Scientist: What surface does this antibody Fv cover on its target, a glyoxalase-like domain protein?

Target: MELGNFSVSLSVKDLHASIKFYETLGFRQVSGDVTQNWIVLSNGNARIGLFQGMFEGNMMTFNPKWDEQKNTTAGTDVREIAQALEDAGYTLLQSLQAEGEEGPAYFMVKDLDGNVLLFDQHV

Starting Fv: VH: QVQLVQSGAEVKKPGASVKVSCKGSGYDYVGDLIHWVRQAPGQRLEWIGEIKLSTSITKYNQKFKGRVTLTVDISASTAYMELSSLRSEDTAVYYCARSFIIDGFEIWGQGTLVTVSS VL: DVVMTQSPLSLPVTPGEPASISCRSSQSLLDGDTYTFLNWYLQKPGQSPQLLIYGASTRGSGVPDRFSGSGSGTDFTLKISRVEAEDVGVYYCMQNLEAPYTFGQGTKVEIK

The two are predicted to dock like this:
């Protein structure tokens, strides 16, 4: 099962201060808009999103069928990922949201320890 | 603080269509949804639908299915609601609102009055 | 559709005193054991709604700590510990568990 591109989405209190912290570690912006209180930073294969005032806590974000450059890749469709969790008896935090049997869709789930996972398929 | 700016008031005849715009910024980031909510005079708020900004996935209130279309232009940071086959009971203030996935509607537009009269 | 029922529909208050508004849903808003899909909004006269509480008990950004939400399942309460003159308006609960998302009737809070 291939889950696609991975990033960690962090809730921060002071976006500018947090950006300076991660830039010290060699992170550089690859996406986002600081004037909109969010940014995505990368350092090699490490990808971190920083979000000020948008949600509480942190989450793991997967983009099925994407690589780290947003190129479409072969991989497990998000619908199959959601079904595998439900077949194993897990309840989704938000059920699969889709317009059809193919293409973009998303869902959310918590692991057994309450860590939030977002599966957000764009293609 | 980020704001959602809606297009101006509209006066329409029954049977026409209206397209309300909702301009913000950063519509290309993960997790954000634009919701559309209306309020007829003296009535409670009524949810019309939502669109996920990054993917254009939509969800509609069945009451409006077939008459409402939600779209987004990411490059212009603008979401749109088009309501067709207007009736007098569609007279309301139409709001857009932004949420992060399952969270509440944190940011609201100023509202757009749509008046449907002959 | 999930029916949201607020009580009271009109609530005259004296500044400096507490206020409490109830909201009931026709079905549980708790999804699994993880999240409660209940929000509170205030619509001040002539303004757009503004978020007060989401997830039943989490205050929105910039919301004063005199506002608190509680409850689970189908019964929810919004409390204002000390009402201020700026708190007048119509308060709405909303569920965002199941489309169509639905609002309560509103509770009009007025100074008396």
């Amino acid at each position: 099962m291939e889950l696609g591109n991975f990033s960690v989405s962090l809730s921060v209190k002071d976006l500018h201060a947090s950006i300076k912290f991660y830039e010290t570690l060699g992170f550089r912006q690859v996406s986002g808009d600081v004037t909109q209180n969010w940014i995505v930073l990368s350092n090699g294969n490490a990808r971190i999103g920083l979000f000020q005032g948008m949600f509480e806590g942190n989450m793991m974000t997967f983009n099925p069928k994407w690589d780290e450059q947003k190129n479409t890749t072969a991989g497990t469709d998000v619908r199959e990922i959601a079904q595998a969790l439900e077949d194993a008896g897990y309840t989704l935090l938000q059920s699969l949201q889709a317009e059809g049997e193919e293409g973009p869709a998303y869902f959310m789930v918590k692991d057994l320890d309450g860590n939030v996972l977002l599966f957000d398929q764009h293609v | 603080q980020v704001q959602l700016v809606q297009s101006g008031a509209e006066v329409k005849k029954p049977g026409a269509s209206v397209k309300v715009s909702c301009k913000g910024s950063g519509y290309d980031y993960v997790g954000d949804l634009i919701h559309w909510v209306r309020q007829a005079p003296g009535q409670r708020l009524e949810w019309i639908g939502e669109i996920k900004l990054s993917t254009s996935i939509t969800k509609y209130n069945q009451k409006f299915k077939g008459r409402v279309t939600l779209t987004v232009d990411i490059s212009a940071s603008t979401a749109y609601m088009e309501l067709s086959s207007l009736r007098s009971e569609d007279t309301a203030v139409y709001y857009c609102a932004r949420s992060f996935i399952i969270d509440g509607f944190e940011i609201w537009g100023q509202g757009t009055l749509v008046t449907v009269s002959s | 559709d999930v029916v949201m029922t607020q009580s009271p529909l009109s609530l005259p208050v004296t500044p400096g005193e507490p206020a409490s508004i109830s909201c009931r849903s026709s079905q549980s808003l708790l999804d699994g054991d993880t999240y409660t899909f209940l929000n509170w909004y205030l619509q001040k006269p002539g303004q757009s709604p503004q978020l007060l509480i989401y997830g039943a008990s989490t205050r929105g950004s910039g919301v004063p700590d005199r506002f608190s939400g509680s409850g689970s399942g189908t019964d929810f309460t919004l409390k204002i510990s000390r009402v201020e003159a700026e708190d007048v308006g119509v308060y709405y609960c909303m569920q965002n568990l199941e489309a169509p998302y639905t609002f309560g009737q509103g509770t009009k809070v007025e100074i008396k």

Colleague: It covers strands bearing W38, M59, Y106, M108 and L118, along with neighboring loops. All structures and changes in binding here are predictions, not measurements. H: and L: mark the binder's heavy and light chains, and target residues have no prefix. Numbering is sequential along each chain.

Scientist: Each round is compared with the incumbent, the best design so far. Is binding better after H:D103→I + L:F37→V, or not?

Colleague: Not. It's predicted to be worse. H:D103 in CDR-H3 grazes M54 and F55, and L:F37 in CDR-L1 grazes L93. The variant cannot be placed reliably, so contacts offer no explanation.

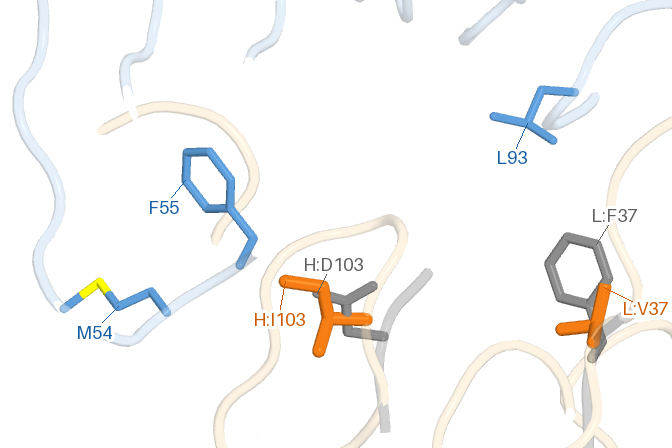
H:D103→I + L:F37→V near M54, F55 and L93, with old side chains gray, new ones orange and target residues blue. Only one of the repeated predictions is pictured each time, with dashes for its possible hydrogen bonds; only those that persist from model to model count as bonds in the text.

Scientist: Does binding get worse or better with H:F100→W + H:I102→H?

Colleague: Far worse, most likely. In CDR-H3, H:F100 rests on F55 and M59, and H:I102 on L93, Q94 and M108. No trustworthy arrangement emerges afterward. Extra bulk or polarity may spoil this largely hydrophobic fit.

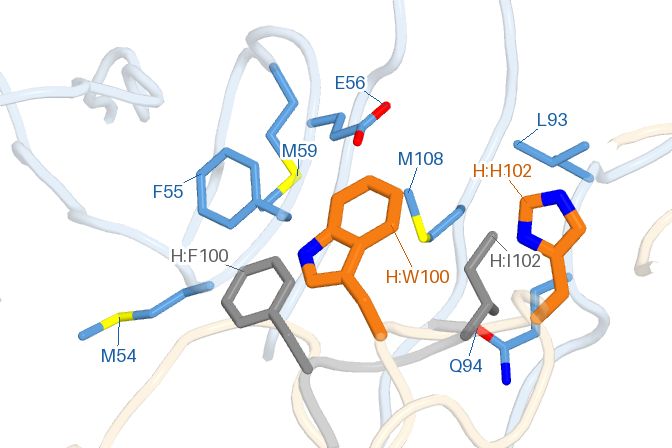
H:F100→W + H:I102→H near F55, M59, L93, Q94 and M108.

Scientist: Rate H:T55→S: helps, hurts, or neutral?

Colleague: Neutral, as modelled. Without its methyl, this CDR-H2 residue keeps P104 but loses H122, and H:Y29 leaves M54. Those contacts seem dispensable here.

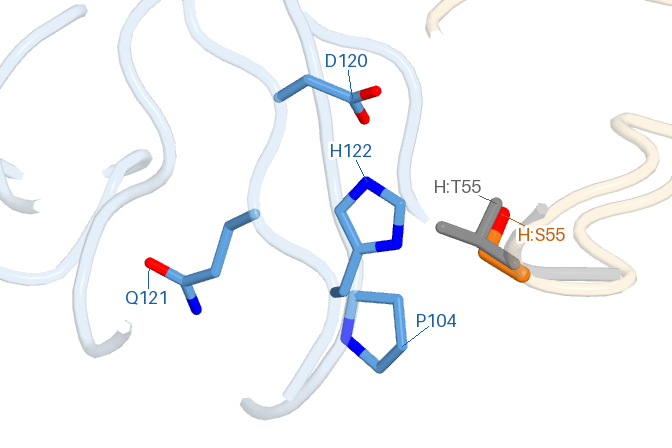
H:T55→S beside P104 and H122.

Scientist: Is binding better after H:D103→W, or not?

Colleague: Better, yes, by prediction, and this becomes the incumbent. Aspartate only skims M54 and F55, whereas tryptophan lies against F55, M59 and M108. A broad ring probably suits that greasy patch better than a charge. Elsewhere, H:S54 gains a hydrogen bond to H122, while H:Y29 loses M54.

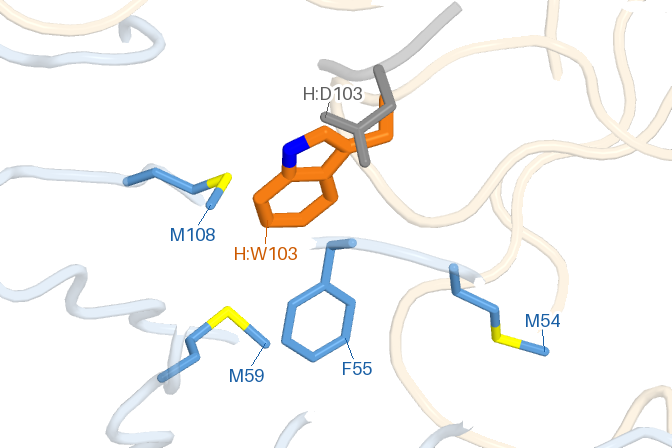
H:D103→W among M54, F55, M59 and M108.

Scientist: Can you tell me whether binding gets worse or better with H:V30→L + H:L33→I?

Colleague: Most likely neither. In CDR-H1, H:V30 touches H122 and its replacement touches F51, while H:I33 brushes Y106 just as leucine does. It looks like an even trade, and the incumbent stays.

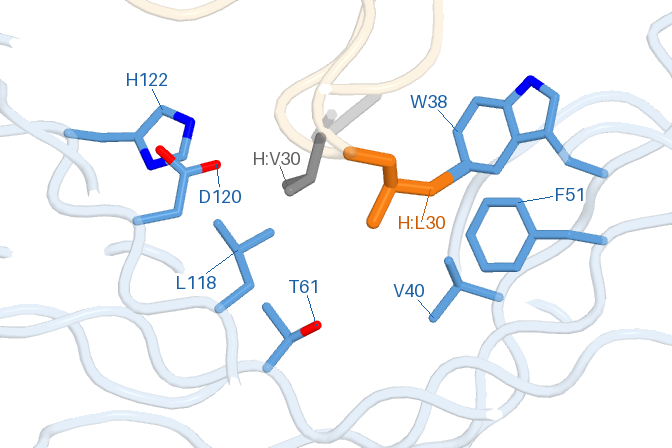
H:V30→L near F51 and H122.

Scientist: Does H:E106→Q help, hurt, or make no difference?

Colleague: No real difference is expected. Charged or neutral, this CDR-H3 residue hardly reaches G53 and M54. H:W103 picks up V116, but H:S25 loses its hydrogen bond to Q36. The substitution is set aside.

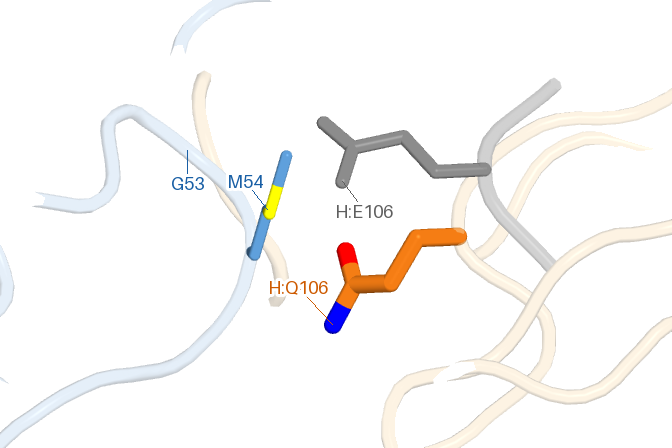
H:E106→Q beside G53 and M54.

Scientist: Is binding better after H:L33→Y + H:T58→Y, or not?

Colleague: Not. It's computed to be far worse. H:L33 sits at the edge of Y106, and H:T58 in CDR-H2 hydrogen-bonds to E99. The variant has no dependable structure with the target. Either ring might crowd its surroundings, but their effects cannot be separated.

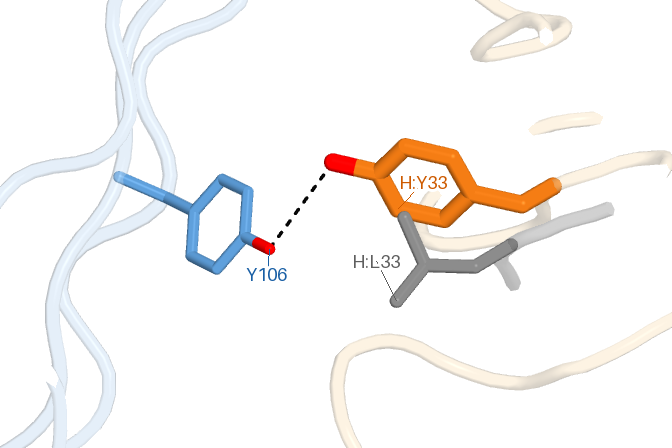
H:L33→Y beside Y106.

Scientist: Does binding get worse or better with H:I101→L + H:E106→Q?

Colleague: Better, most likely, and both carry forward. In CDR-H3, H:L101 keeps isoleucine's contacts with M108 and L118 and adds M59 and Y106, although H:W103 gives up M108. H:Q106 now leans on M54 and hydrogen-bonds to its backbone. Since glutamine alone is neutral, leucine's different branching appears to matter, perhaps in cooperation with it.

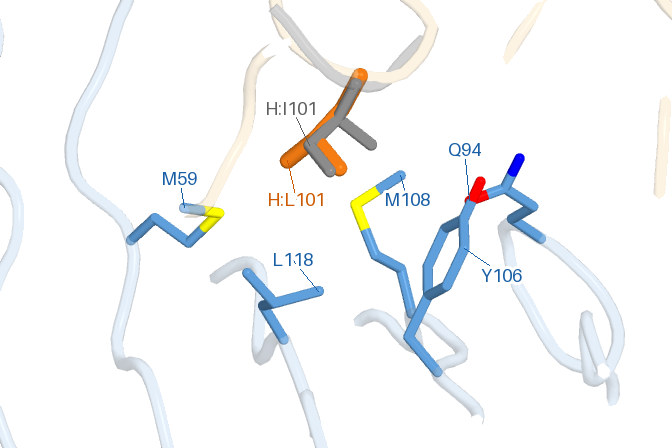
H:I101→L among M59, Y106, M108 and L118.

Scientist: Rate H:K52→Y: helps, hurts, or neutral?

Colleague: Neutral in the prediction, so lysine stays. Both residues meet Y106 from CDR-H2. Tyrosine replaces the salt bridge to D120 with packing and a hydrogen bond, which may compensate. The bond from H:S54 to H122 disappears.

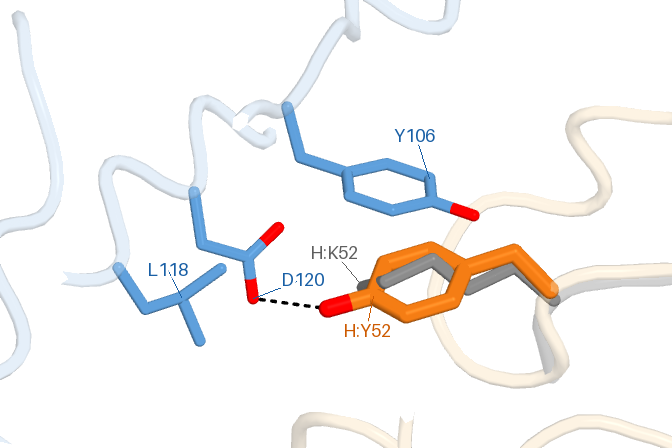
H:K52→Y near Y106 and D120.

Scientist: Is binding better after H:T55→N, or not?

Colleague: Not. It's modelled as worse. Asparagine keeps P104 but loses H122, and H:S54 also loses its bond to H122. Each loss is tolerated separately in earlier rounds, so releasing both may be the cost, though the contacts don't settle it.

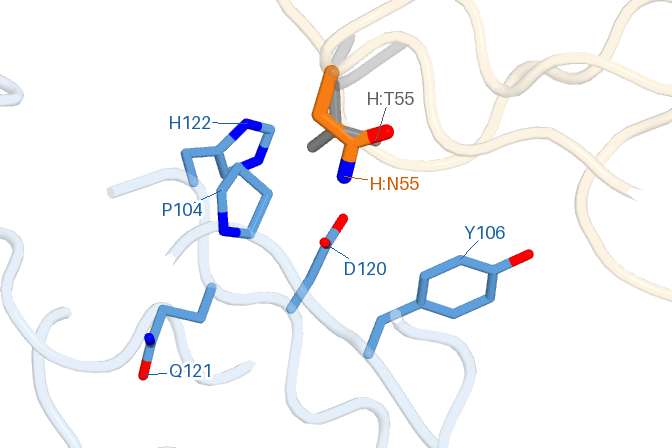
H:T55→N beside P104 and H122.

Scientist: Does binding get worse or better with H:I57→L + L:T58→N?

Colleague: Most likely neither. In CDR-H2, H:L57 keeps Y106 but exchanges P104 and A105 for Q97, A98 and E99. In CDR-L2, threonine's contact with E56 fades to a graze with asparagine. H:S25 trades packing against Q36 for a hydrogen bond to D33. Neither substitution is kept.

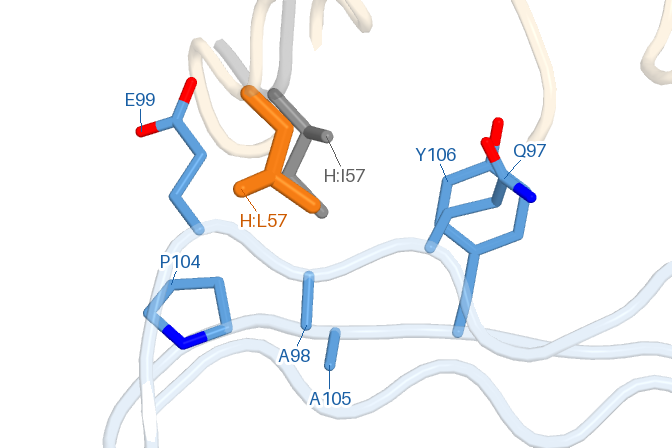
H:I57→L near Q97, A98, E99, P104, A105 and Y106.

Scientist: Rate H:I57→W: helps, hurts, or neutral?

Colleague: Hurts, by prediction. Tryptophan touches Q97 and Y106 and leaves P104 and A105, as leucine does. This time, however, H:T58 loses its hydrogen bonds to E99. The bulky ring plausibly displaces its neighbor, outweighing the return of H:W103 to M108.

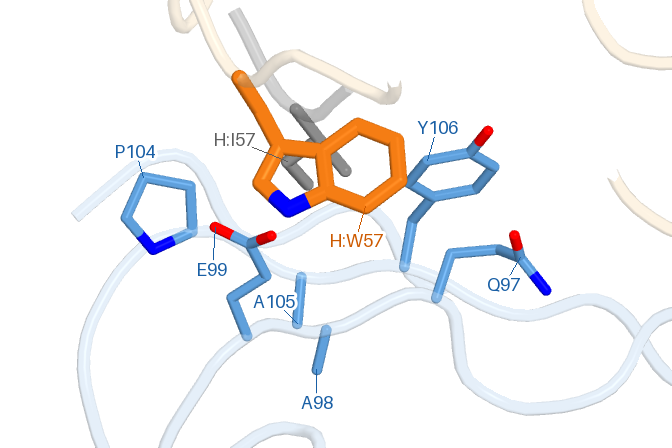
H:I57→W near Q97, E99, P104, A105 and Y106.

Scientist: Is binding better after H:L101→M, or not?

Colleague: Not better; essentially unchanged in the model, so leucine remains. Methionine holds Y106, M108 and L118 but misses M59. Meanwhile H:W103 regains M108, and hydrogen bonds form from H:Y29 to S9 and from L:Y54 to the E56 backbone. A flexible hydrophobic side chain of similar size seems acceptable.

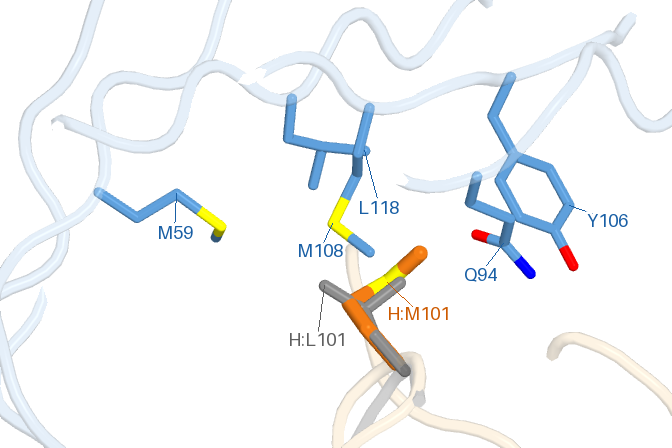
H:L101→M among M59, Y106, M108 and L118.

Scientist: Can you tell me whether binding gets worse or better with H:I102→A?

Colleague: Worse, most likely. Isoleucine nestles against L93, Q94 and M108, while alanine scarcely reaches M108. The shorter side chain probably leaves that space unfilled.

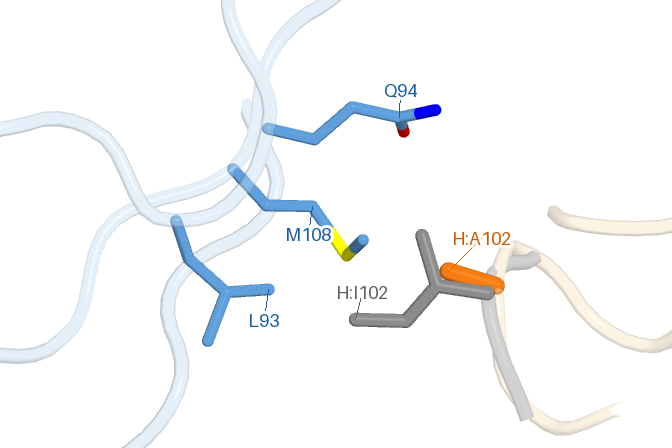
H:I102→A beside L93, Q94 and M108.

Scientist: Rate H:D32→F: helps, hurts, or neutral?

Colleague: Helps, as computed, and it joins the incumbent. The CDR-H1 aspartate makes no lasting contact, but phenylalanine settles against W38 and M54, presumably burying their nonpolar surfaces. H:S25 also gains a backbone hydrogen bond to Q36, while H:Y29 comes off F51.

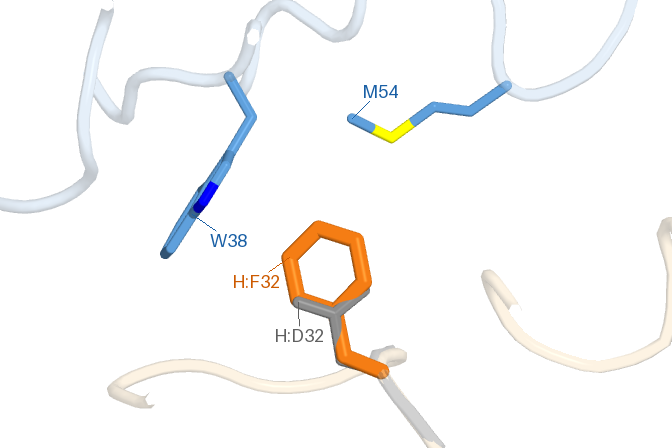
H:D32→F beside W38 and M54.

Scientist: Is binding better after H:V30→Y + L:Y54→N, or not?

Colleague: Not. It's expected to be worse. Where valine now just skims D120, H:Y30 hydrogen-bonds to S9 and T61 and presses against T61, L118, D120 and H122. Framework residue L:Y54 brushes M54, F55 and E56, but asparagine makes no stable contact. H:Y29 regains F51 and H:W103 regains M108, while H:L101 loses Y106. Added contacts evidently guarantee nothing, and neither substitution can be blamed alone.

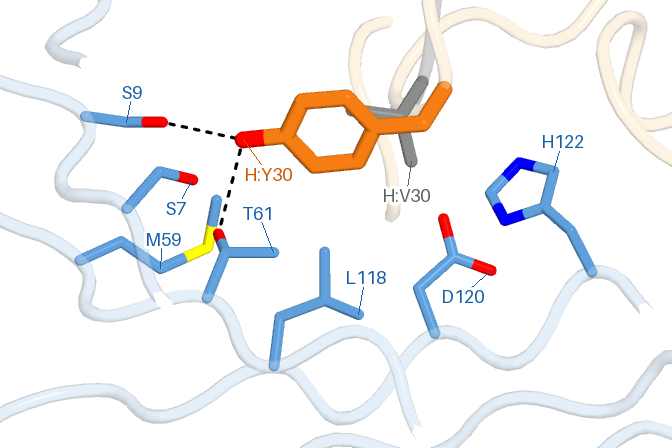
H:V30→Y near S9, T61, L118, D120 and H122.

Scientist: Which design ranks highest overall?

Colleague: The one carrying H:D32→F + H:I101→L + H:D103→W + H:E106→Q, which is predicted to bind far better than the start.

Its sequence: VH: QVQLVQSGAEVKKPGASVKVSCKGSGYDYVGFLIHWVRQAPGQRLEWIGEIKLSTSITKYNQKFKGRVTLTVDISASTAYMELSSLRSEDTAVYYCARSFLIWGFQIWGQGTLVTVSS VL: DVVMTQSPLSLPVTPGEPASISCRSSQSLLDGDTYTFLNWYLQKPGQSPQLLIYGASTRGSGVPDRFSGSGSGTDFTLKISRVEAEDVGVYYCMQNLEAPYTFGQGTKVEIK

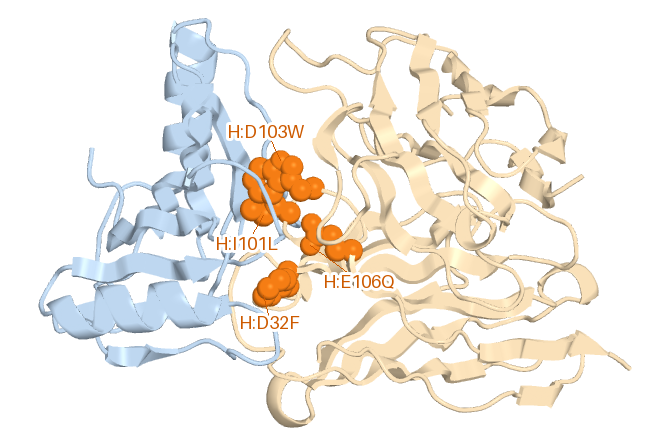
The whole final complex, with the target pale blue, the binder pale orange and side chains that differ from the start as orange spheres.

Scientist: What does this target want from a binder?

Colleague: The predictions favor a hydrophobic CDR-H3. That means aromatic H:F100 and H:W103 over F55 and M59, leucine or methionine at H:101 against Y106, M108 and L118, and the bulk of H:I102 beside L93. They also favor aromatic H:F32 against W38 and M54, with H:Q106 bonding to the M54 backbone when paired with H:L101.

In CDR-H2, they favor lysine or tyrosine at H:52 as a polar partner for D120, threonine or serine at H:55, a medium aliphatic residue at H:57, and H:T58 bonded to E99. They disfavor aspartate at H:32 or H:103, alanine at H:102, asparagine at H:55 and tryptophan at H:57. The largest predicted losses come from H:F100→W + H:I102→H and H:L33→Y + H:T58→Y, each judged only as a pair.